Target, a DUF1918 domain-containing protein from Micrococcaceae: MEAQRVSTGQLRIGDHIEAWHRGKLFHRGRVTDVVPALELFWILDARTGTRKLLDPEALEIRHVEDPAQPLNRLSPA

Starting nanobody (both chains are numbered sequentially): QVQLVESGGGLVQPGGSLRLSCAASGFTLSNYIVAWFRQAPGKEREGVSWLSSSTDASTYVDSVKDRFTISRHNANNTVYLQMNMLKPEDTAIYYCAASKSARRLLTGPGADYWGQGTQVTVSS

The two are predicted to dock like this:
Amino acid sequence: MEAQRVSTGQLRIGDHIEAWHRGKLFHRGRVTDVVPALELFWILDARTGTRKLLDPEALEIRHVEDPAQPLNRLSPA
Amino acid sequence: QVQLVESGGGLVQPGGSLRLSCAASGFTLSNYIVAWFRQAPGKEREGVSWLSSSTDASTYVDSVKDRFTISRHNANNTVYLQMNMLKPEDTAIYYCAASKSARRLLTGPGADYWGQGTQVTVSS
Repeated sequence: MEAQRVSTGQLRIGDHIEAWHRGKLFHRGRVTDVVPALELFWILDARTGTRKLLDPEALEIRHVEDPAQPLNRLSPA
Repeated sequence: QVQLVESGGGLVQPGGSLRLSCAASGFTLSNYIVAWFRQAPGKEREGVSWLSSSTDASTYVDSVKDRFTISRHNANNTVYLQMNMLKPEDTAIYYCAASKSARRLLTGPGADYWGQGTQVTVSS
């Protein structure tokens, strides 16, 4: 299955992402910086609490929902 | 003859400064992404700074951010790493590396060119 390819132009600070390679999850976190001139970006890795520099061409980047914001808390009005 | 050569390492007191040089011969360094790596005894080699080939855009690991500055001087085919506010944990052999692919500079071994390394020792 062809994965959705993400360029640095499609990443914004605050995005929650997973980085996959050959069907394995390698990193998960929030985008903290984007470096378009290098075609690289930083995440705050959710598992380690440290920043990781990632290449969206080398990894399959998937945007994901922020797990801390449950949708069922919408206002009843 | 094609090579990268680091220089400028040495012994410095905590809080001191050093400027490392990465001079290229036999090729035009401005066509390459350049990174600095360091390896302390008993530790894995780690990237510390990356500099774009197309602009002067740079990025840094958190442990050196706001203390280290990478810069390119095309007239002398050299990239520098200015290191300020040095700490004992900065003690390492520092290597420069060049590649046309940023991917090859994230983990290190895939770089097109590597220097021999220069020792930086921060000790009171």

All structures and binding effects here are computed rather than measured, and may be mistaken.

## Mutant 1: W50S/A57I

Both replacements lie in the binder's CDR2, where W50 rests against target W42 and L53, and A57 only grazes target A37. The mutant's affinity is estimated to be far lower than that of the starting design. It yields no reliable bound structure. Serine cannot cover a hydrophobic patch as an indole ring does, which may explain the loss, although A57I could contribute.

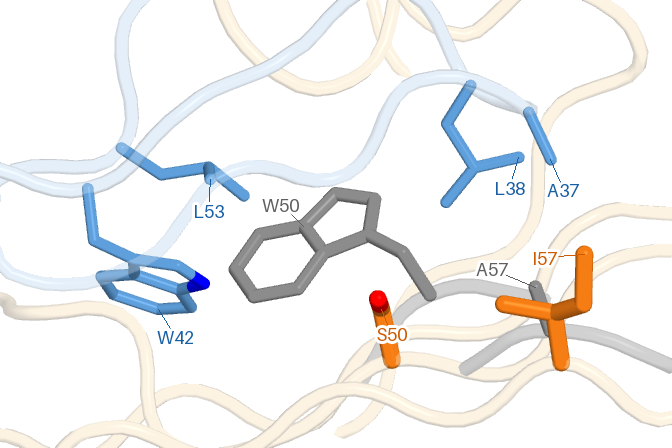
W50S/A57I near target A37, L38, W42 and L53, with old side chains gray, new ones orange and target residues blue. Only one of the repeated predictions is pictured each time, with dashes for its possible hydrogen bonds; the text follows the consensus of the predictions, so the two can differ.

## Mutant 2: W50V/S52Y

Binder W50 meets target W42 and L53, while S52, also in CDR2, sits against the helical target residues A37 and L38. The predicted effect on affinity is strongly detrimental, and the binding geometry is uncertain. Valine may leave a gap where the indole lay, and tyrosine may crowd a space that held only serine.

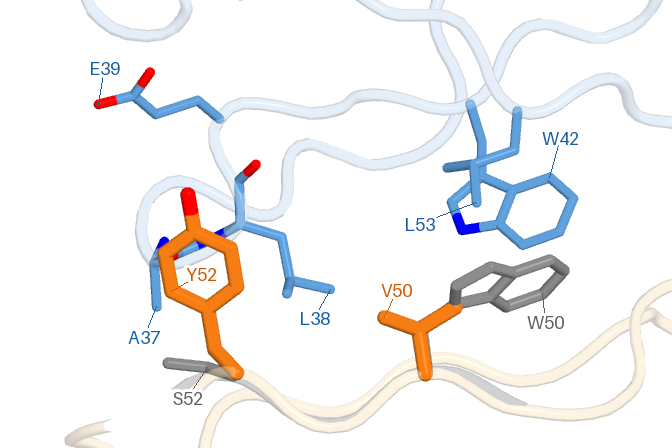
W50V/S52Y overlaid on the earlier design's pose, with target A37, L38, E39, W42 and L53.

## Mutant 3: T59S/L106I

T59 in CDR2 touches target V35 and W42 and hydrogen-bonds to the latter; L106 in CDR3 lies against target L40, L53 and D55. With T59S/L106I introduced, modelled affinity falls sharply, and no dependable complex emerges. Both replacements are conservative, one removing a methyl group and the other moving a branch, so at least one site seems sensitive to exact shape.

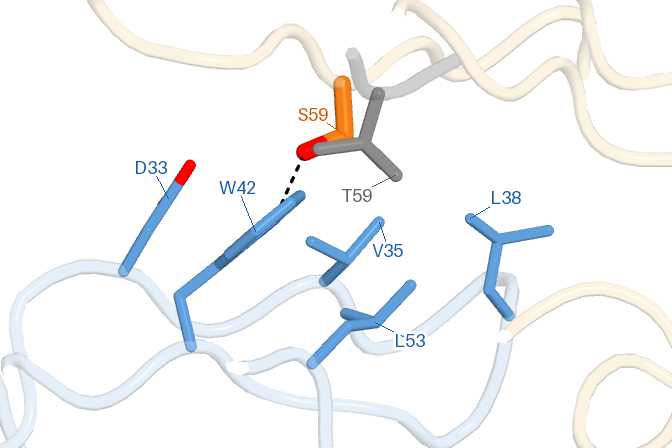
T59S beside target D33, V35, L38, W42 and L53.

## Mutant 4: S52V/R103T

Binder S52 contacts target A37 and L38, and R103 in CDR3 leans on target D55. The mutant is predicted to be strongly affinity-lowering, and its placement on the target is unresolved. Branched valine may be too wide beside the helix, or threonine may be poorly shaped to reach D55. The starting design remains the best design so far.

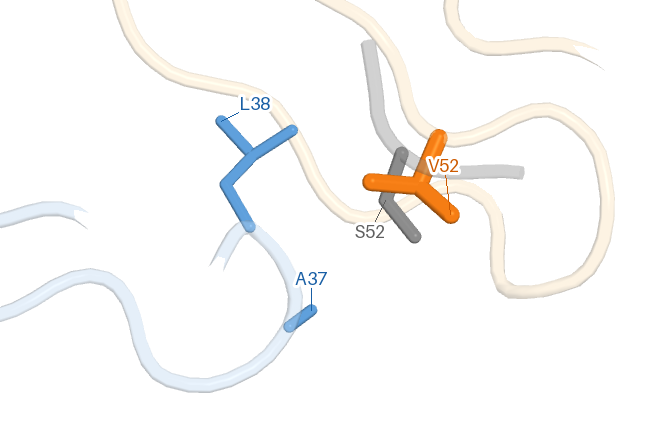
S52V next to target A37 and L38.

## Mutant 5: I33A/S52A

I33 in CDR1 touches target L38, and S52 in CDR2 touches both A37 and L38. The mutant's affinity is estimated to be higher than that of the starting design, and both replacements are carried forward.

Binder A33 makes no lasting contact, while A52 keeps those of serine. Binder W50 now reaches target L38, and R103 gains a salt bridge to target E39. Contacts of binder T59 with target V35, and of binder A102 and L106 with target L40, disappear. Smaller side chains may let the helix settle differently, with alanine suiting its nonpolar surface, but neither replacement is tested alone.

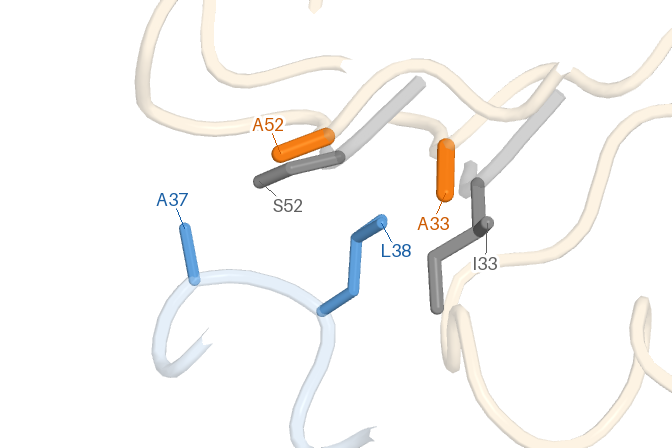
I33A/S52A with target A37 and L38.

## Mutant 6: W50F/L106I

In the best design so far, binder W50 spans target L38, W42 and L53, and binder L106 meets target L53, L54 and D55. The expected effect on affinity is severely detrimental. No credible bound arrangement is found, even though both side chains keep their chemical class. The smaller ring or the shifted branch may spoil a close fit.

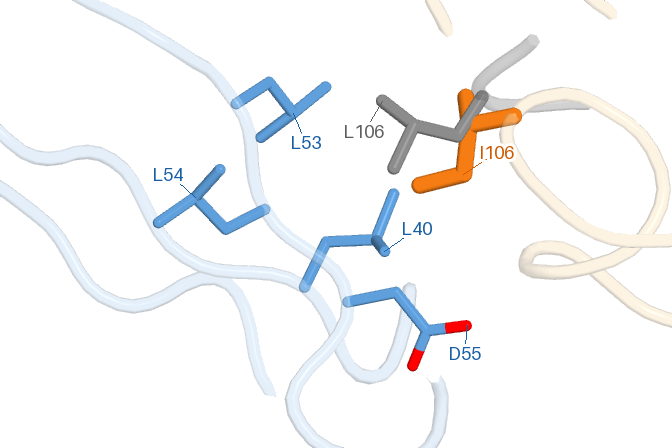
L106I superimposed on the earlier design's pose, with target L40, L53, L54 and D55.

## Mutant 7: T59P/L106P

Binder T59 touches target L38 and W42, hydrogen-bonding to W42, and binder L106 covers target L53 through D55. With the two prolines introduced, computed affinity drops steeply and the complex is poorly defined. Proline lacks a backbone amide hydrogen and restricts the chain, so it may distort either segment as well as remove useful side-chain contacts.

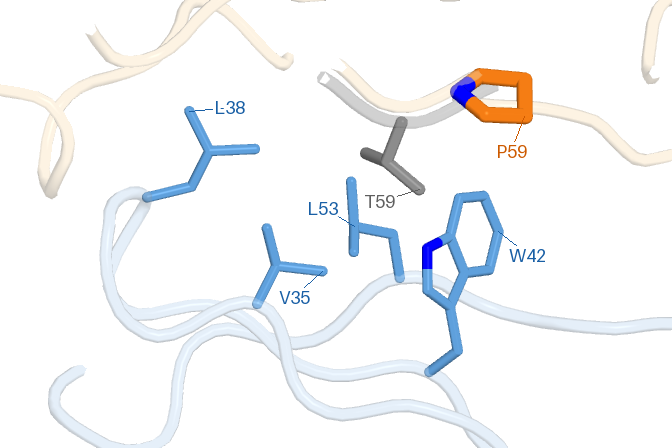
T59P placed on the earlier design's pose, with target V35, L38, W42 and L53.

## Mutant 8: A102F/R103D

In CDR3, A102 touches target L38, while R103 contacts target E39, D55 and E57, forming salt bridges with E39 and D55. The mutant is classed as strongly affinity-lowering in the prediction, with no trustworthy binding mode. Aspartate would bring negative charge to an acidic patch, making repulsion plausible, and phenylalanine may also be too bulky.

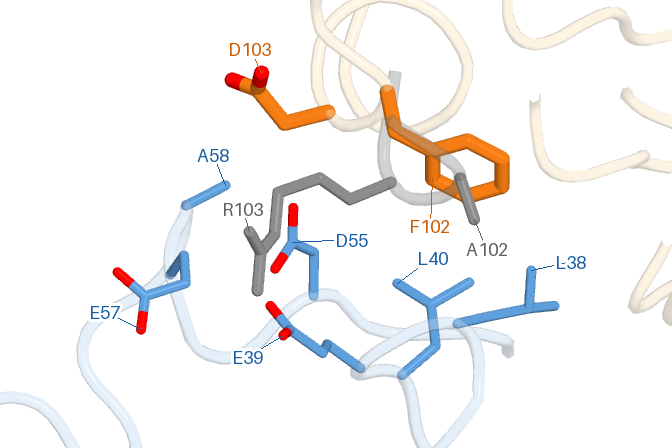
A102F/R103D with target L38, E39, L40, D55, E57 and A58.

## Mutant 9: W50F/T59V

Binder W50 and T59 both touch target L38 and W42; W50 also reaches L53, and T59 hydrogen-bonds to W42. The mutant's affinity is estimated to be well below that of the best design so far, and its orientation on the target is uncertain. Valine resembles threonine in shape but has no hydroxyl, so lost polar bonding may matter, as may the smaller ring at position 50.

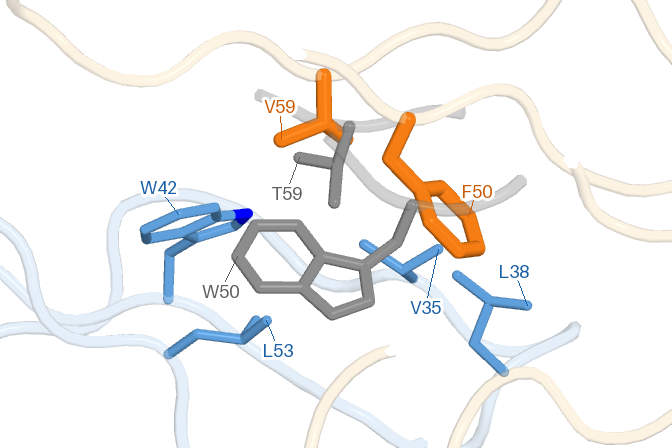
W50F/T59V with target V35, L38, W42 and L53.

## Mutant 10: T59Q/L106V

Binder T59 lies against target L38 and W42, with a hydrogen bond to W42, and binder L106 contacts target L53, L54 and D55. The predicted effect on affinity is detrimental, though less so than for mutant 9.

Q59 retains a hydrogen bond to target W42 and packs against V35 and L38. V106 touches target L40 and L53 but loses L54 and D55. Binder R103 gains target L40, while W50 loses target L38. The preserved bond may limit the damage, with shorter valine covering less of the target.

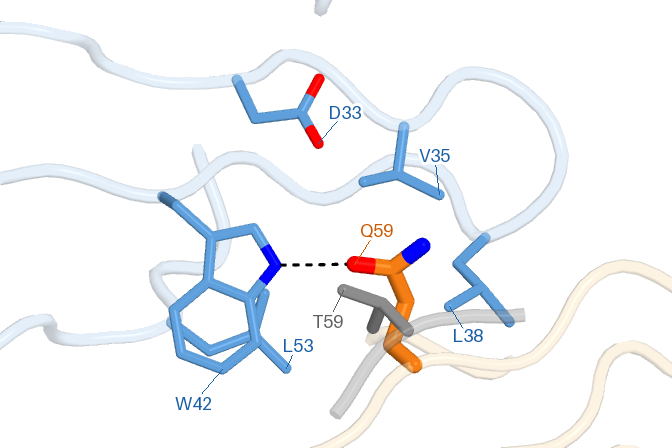
T59Q among target D33, V35, L38, W42 and L53.

## Mutant 11: R103M/L106F

Binder R103 forms salt bridges with target E39 and D55 and touches E57, while binder L106 rests on target L53 through D55. With R103M/L106F introduced, predicted affinity falls markedly.

M103 still touches target D55 and E57 but forms no salt bridges. F106 contacts target L40, L53 and D55, losing L54, and binder T59 regains target V35. Methionine offers the carboxylates no good polar partner, a likely cost that cannot be separated from that of the larger ring at 106.

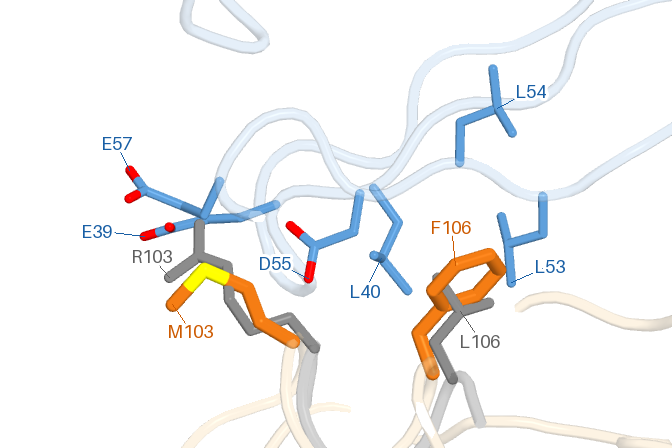
R103M/L106F with target E39, L40, L53, L54, D55 and E57.

## Mutant 12: A102P/R103N

Binder A102 sits against target L38, and R103 extends toward target E39, D55 and E57, pairing its charge with E39 and D55. The mutant is predicted to be affinity-enhancing and becomes the best design so far.

P102 touches target L38 and E39. N103 gives up the salt bridges but hydrogen-bonds to target D55, and its backbone bonds to that of target L38. Binder L106 regains target L40, while the packing of binder W50 and D62 against target W42 and R51, respectively, is lost. Proline may hold the loop in a shape that lets the shorter asparagine form these bonds, though only the pair is tested.

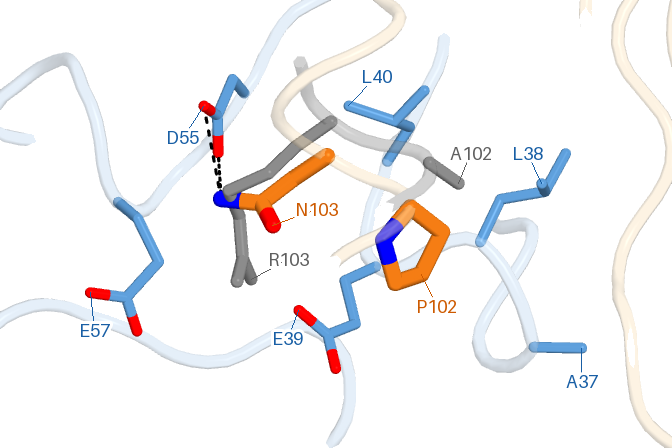
A102P/R103N with target A37, L38, E39, L40, D55 and E57.

## Mutant 13: P102V/N103K

Binder P102 contacts target L38 and E39, and N103 hydrogen-bonds to target D55 and the L38 backbone. The mutant's affinity is estimated to be much lower than that of the best design so far.

K103 forms salt bridges with target E39, D55 and E57, but the backbone bond is gone and V102 only brushes target L38 and L40. In CDR2, A52 leaves the target helix as A57 meets it, and W50 trades target L38 for W42. Charge pairing apparently cannot make up for the altered fit around L38.

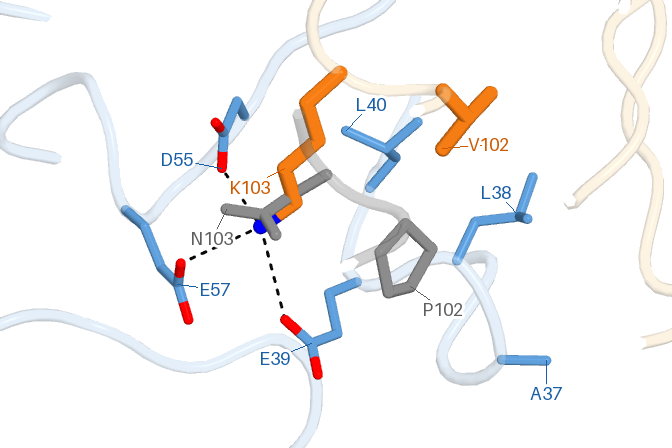
P102V/N103K with target A37, L38, E39, L40, D55 and E57.

## Mutant 14: S101T/P109I

Binder S101 and P109 are both in CDR3, and neither touches the target consistently. The computed effect on affinity is beneficial, so both replacements are kept.

T101 and I109 likewise make no persistent contact, but binder N103 now also packs against target E39 and L40. An indirect adjustment of the loop is possible, although the contacts do not show how it would arise or which replacement matters.

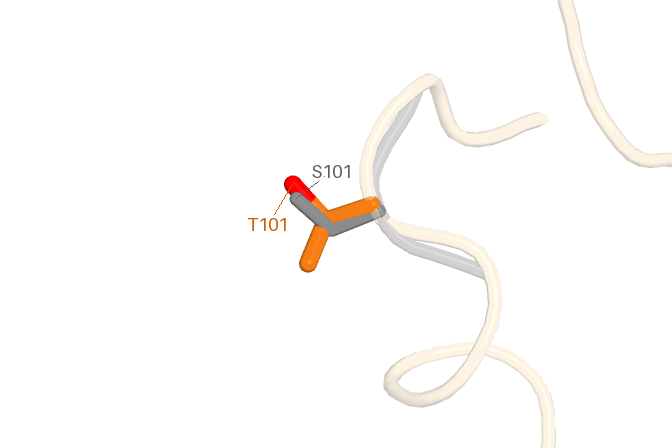
S101T, with no target residue near enough to be drawn.

## Mutant 15: A52P/N103P

Binder A52 touches target A37 and L38. Binder N103 contacts target E39, L40 and D55 and hydrogen-bonds to D55 and the L38 backbone. With A52P/N103P introduced, expected affinity declines steeply.

P52 keeps alanine's contacts, whereas P103 touches only target E39, which binder P102 loses. Binder W50 and D62 again pack against target W42 and R51, respectively. Proline cannot donate hydrogen bonds, so their loss at 103 is the likeliest cause, though strain at 52 is possible.

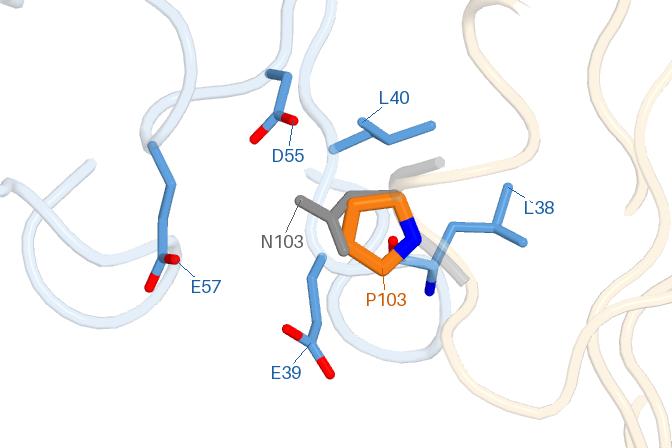
N103P with target L38, E39, L40, D55 and E57.

## Mutant 16: L51M/L106I

L51 in CDR2 makes only marginal contact with target L38, and L106 in CDR3 lies against target L40, L53, L54 and D55. The prediction marks the mutant as strongly affinity-lowering.

Both new residues keep the same partners. However, binder N103 loses its backbone bond to target L38, P102 loses target E39, and W50 shifts from target L38 to W42. Isoleucine's branch near the backbone may displace CDR3, consistent with the other L106I mutants, but L51M could also contribute.

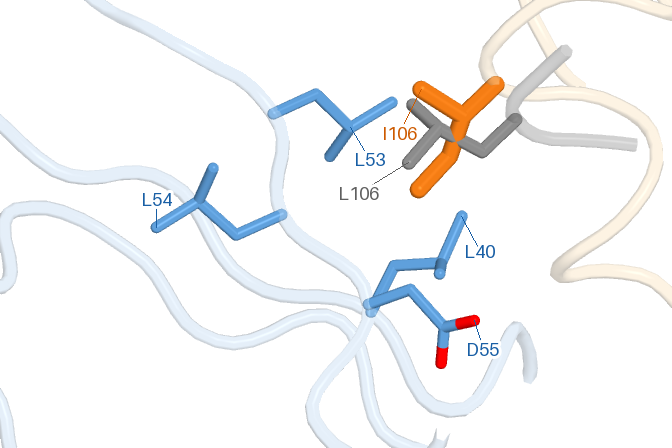
L106I against target L40, L53, L54 and D55.

## Final design and the target's preferences

The best design overall is mutant 14, which carries I33A/S52A/S101T/A102P/R103N/P109I. Its interface is modelled with confidence, and its predicted affinity is far above that of the starting nanobody.

Final sequence: QVQLVESGGGLVQPGGSLRLSCAASGFTLSNYAVAWFRQAPGKEREGVSWLASSTDASTYVDSVKDRFTISRHNANNTVYLQMNMLKPEDTAIYYCAASKTPNRLLTGIGADYWGQGTQVTVSS

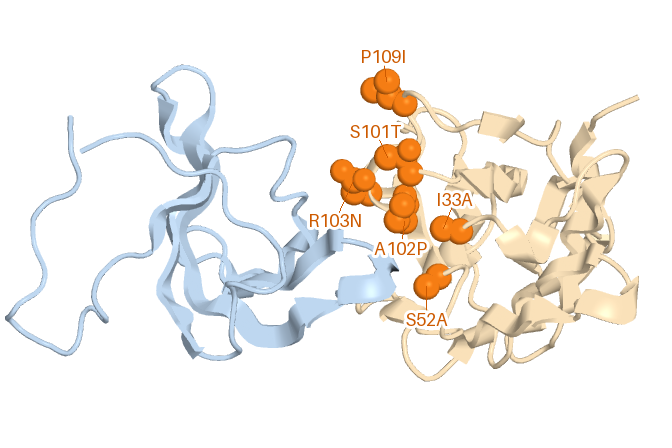
The final complex, with the target pale blue, the binder pale orange and side chains that differ from the start as orange spheres.

The predictions favor a close fit around target L38 and the neighboring hydrophobic strand residues, although paired replacements leave individual contributions uncertain. In the binder, they favor tryptophan at 50 against target L38 and L53, threonine at 59 hydrogen-bonded to target W42, and leucine at 106 against target L40 and L53 through D55. Every mutant altering these positions fares worse, even with conservative replacements.

Small alanine is preferred at 52, beside target A37 and L38, together with alanine at 33. In CDR3, proline at 102 and asparagine at 103 support hydrogen bonds to target D55 and the L38 backbone, with T101 and I109 apparently helping indirectly. Framework D62 forms a salt bridge with target R51, while binder K65 places a like charge nearby; neither is varied.

The predictions argue against larger side chains at 52, acidic or nonpolar residues at 103, and trading the backbone bond to target L38 for salt bridges.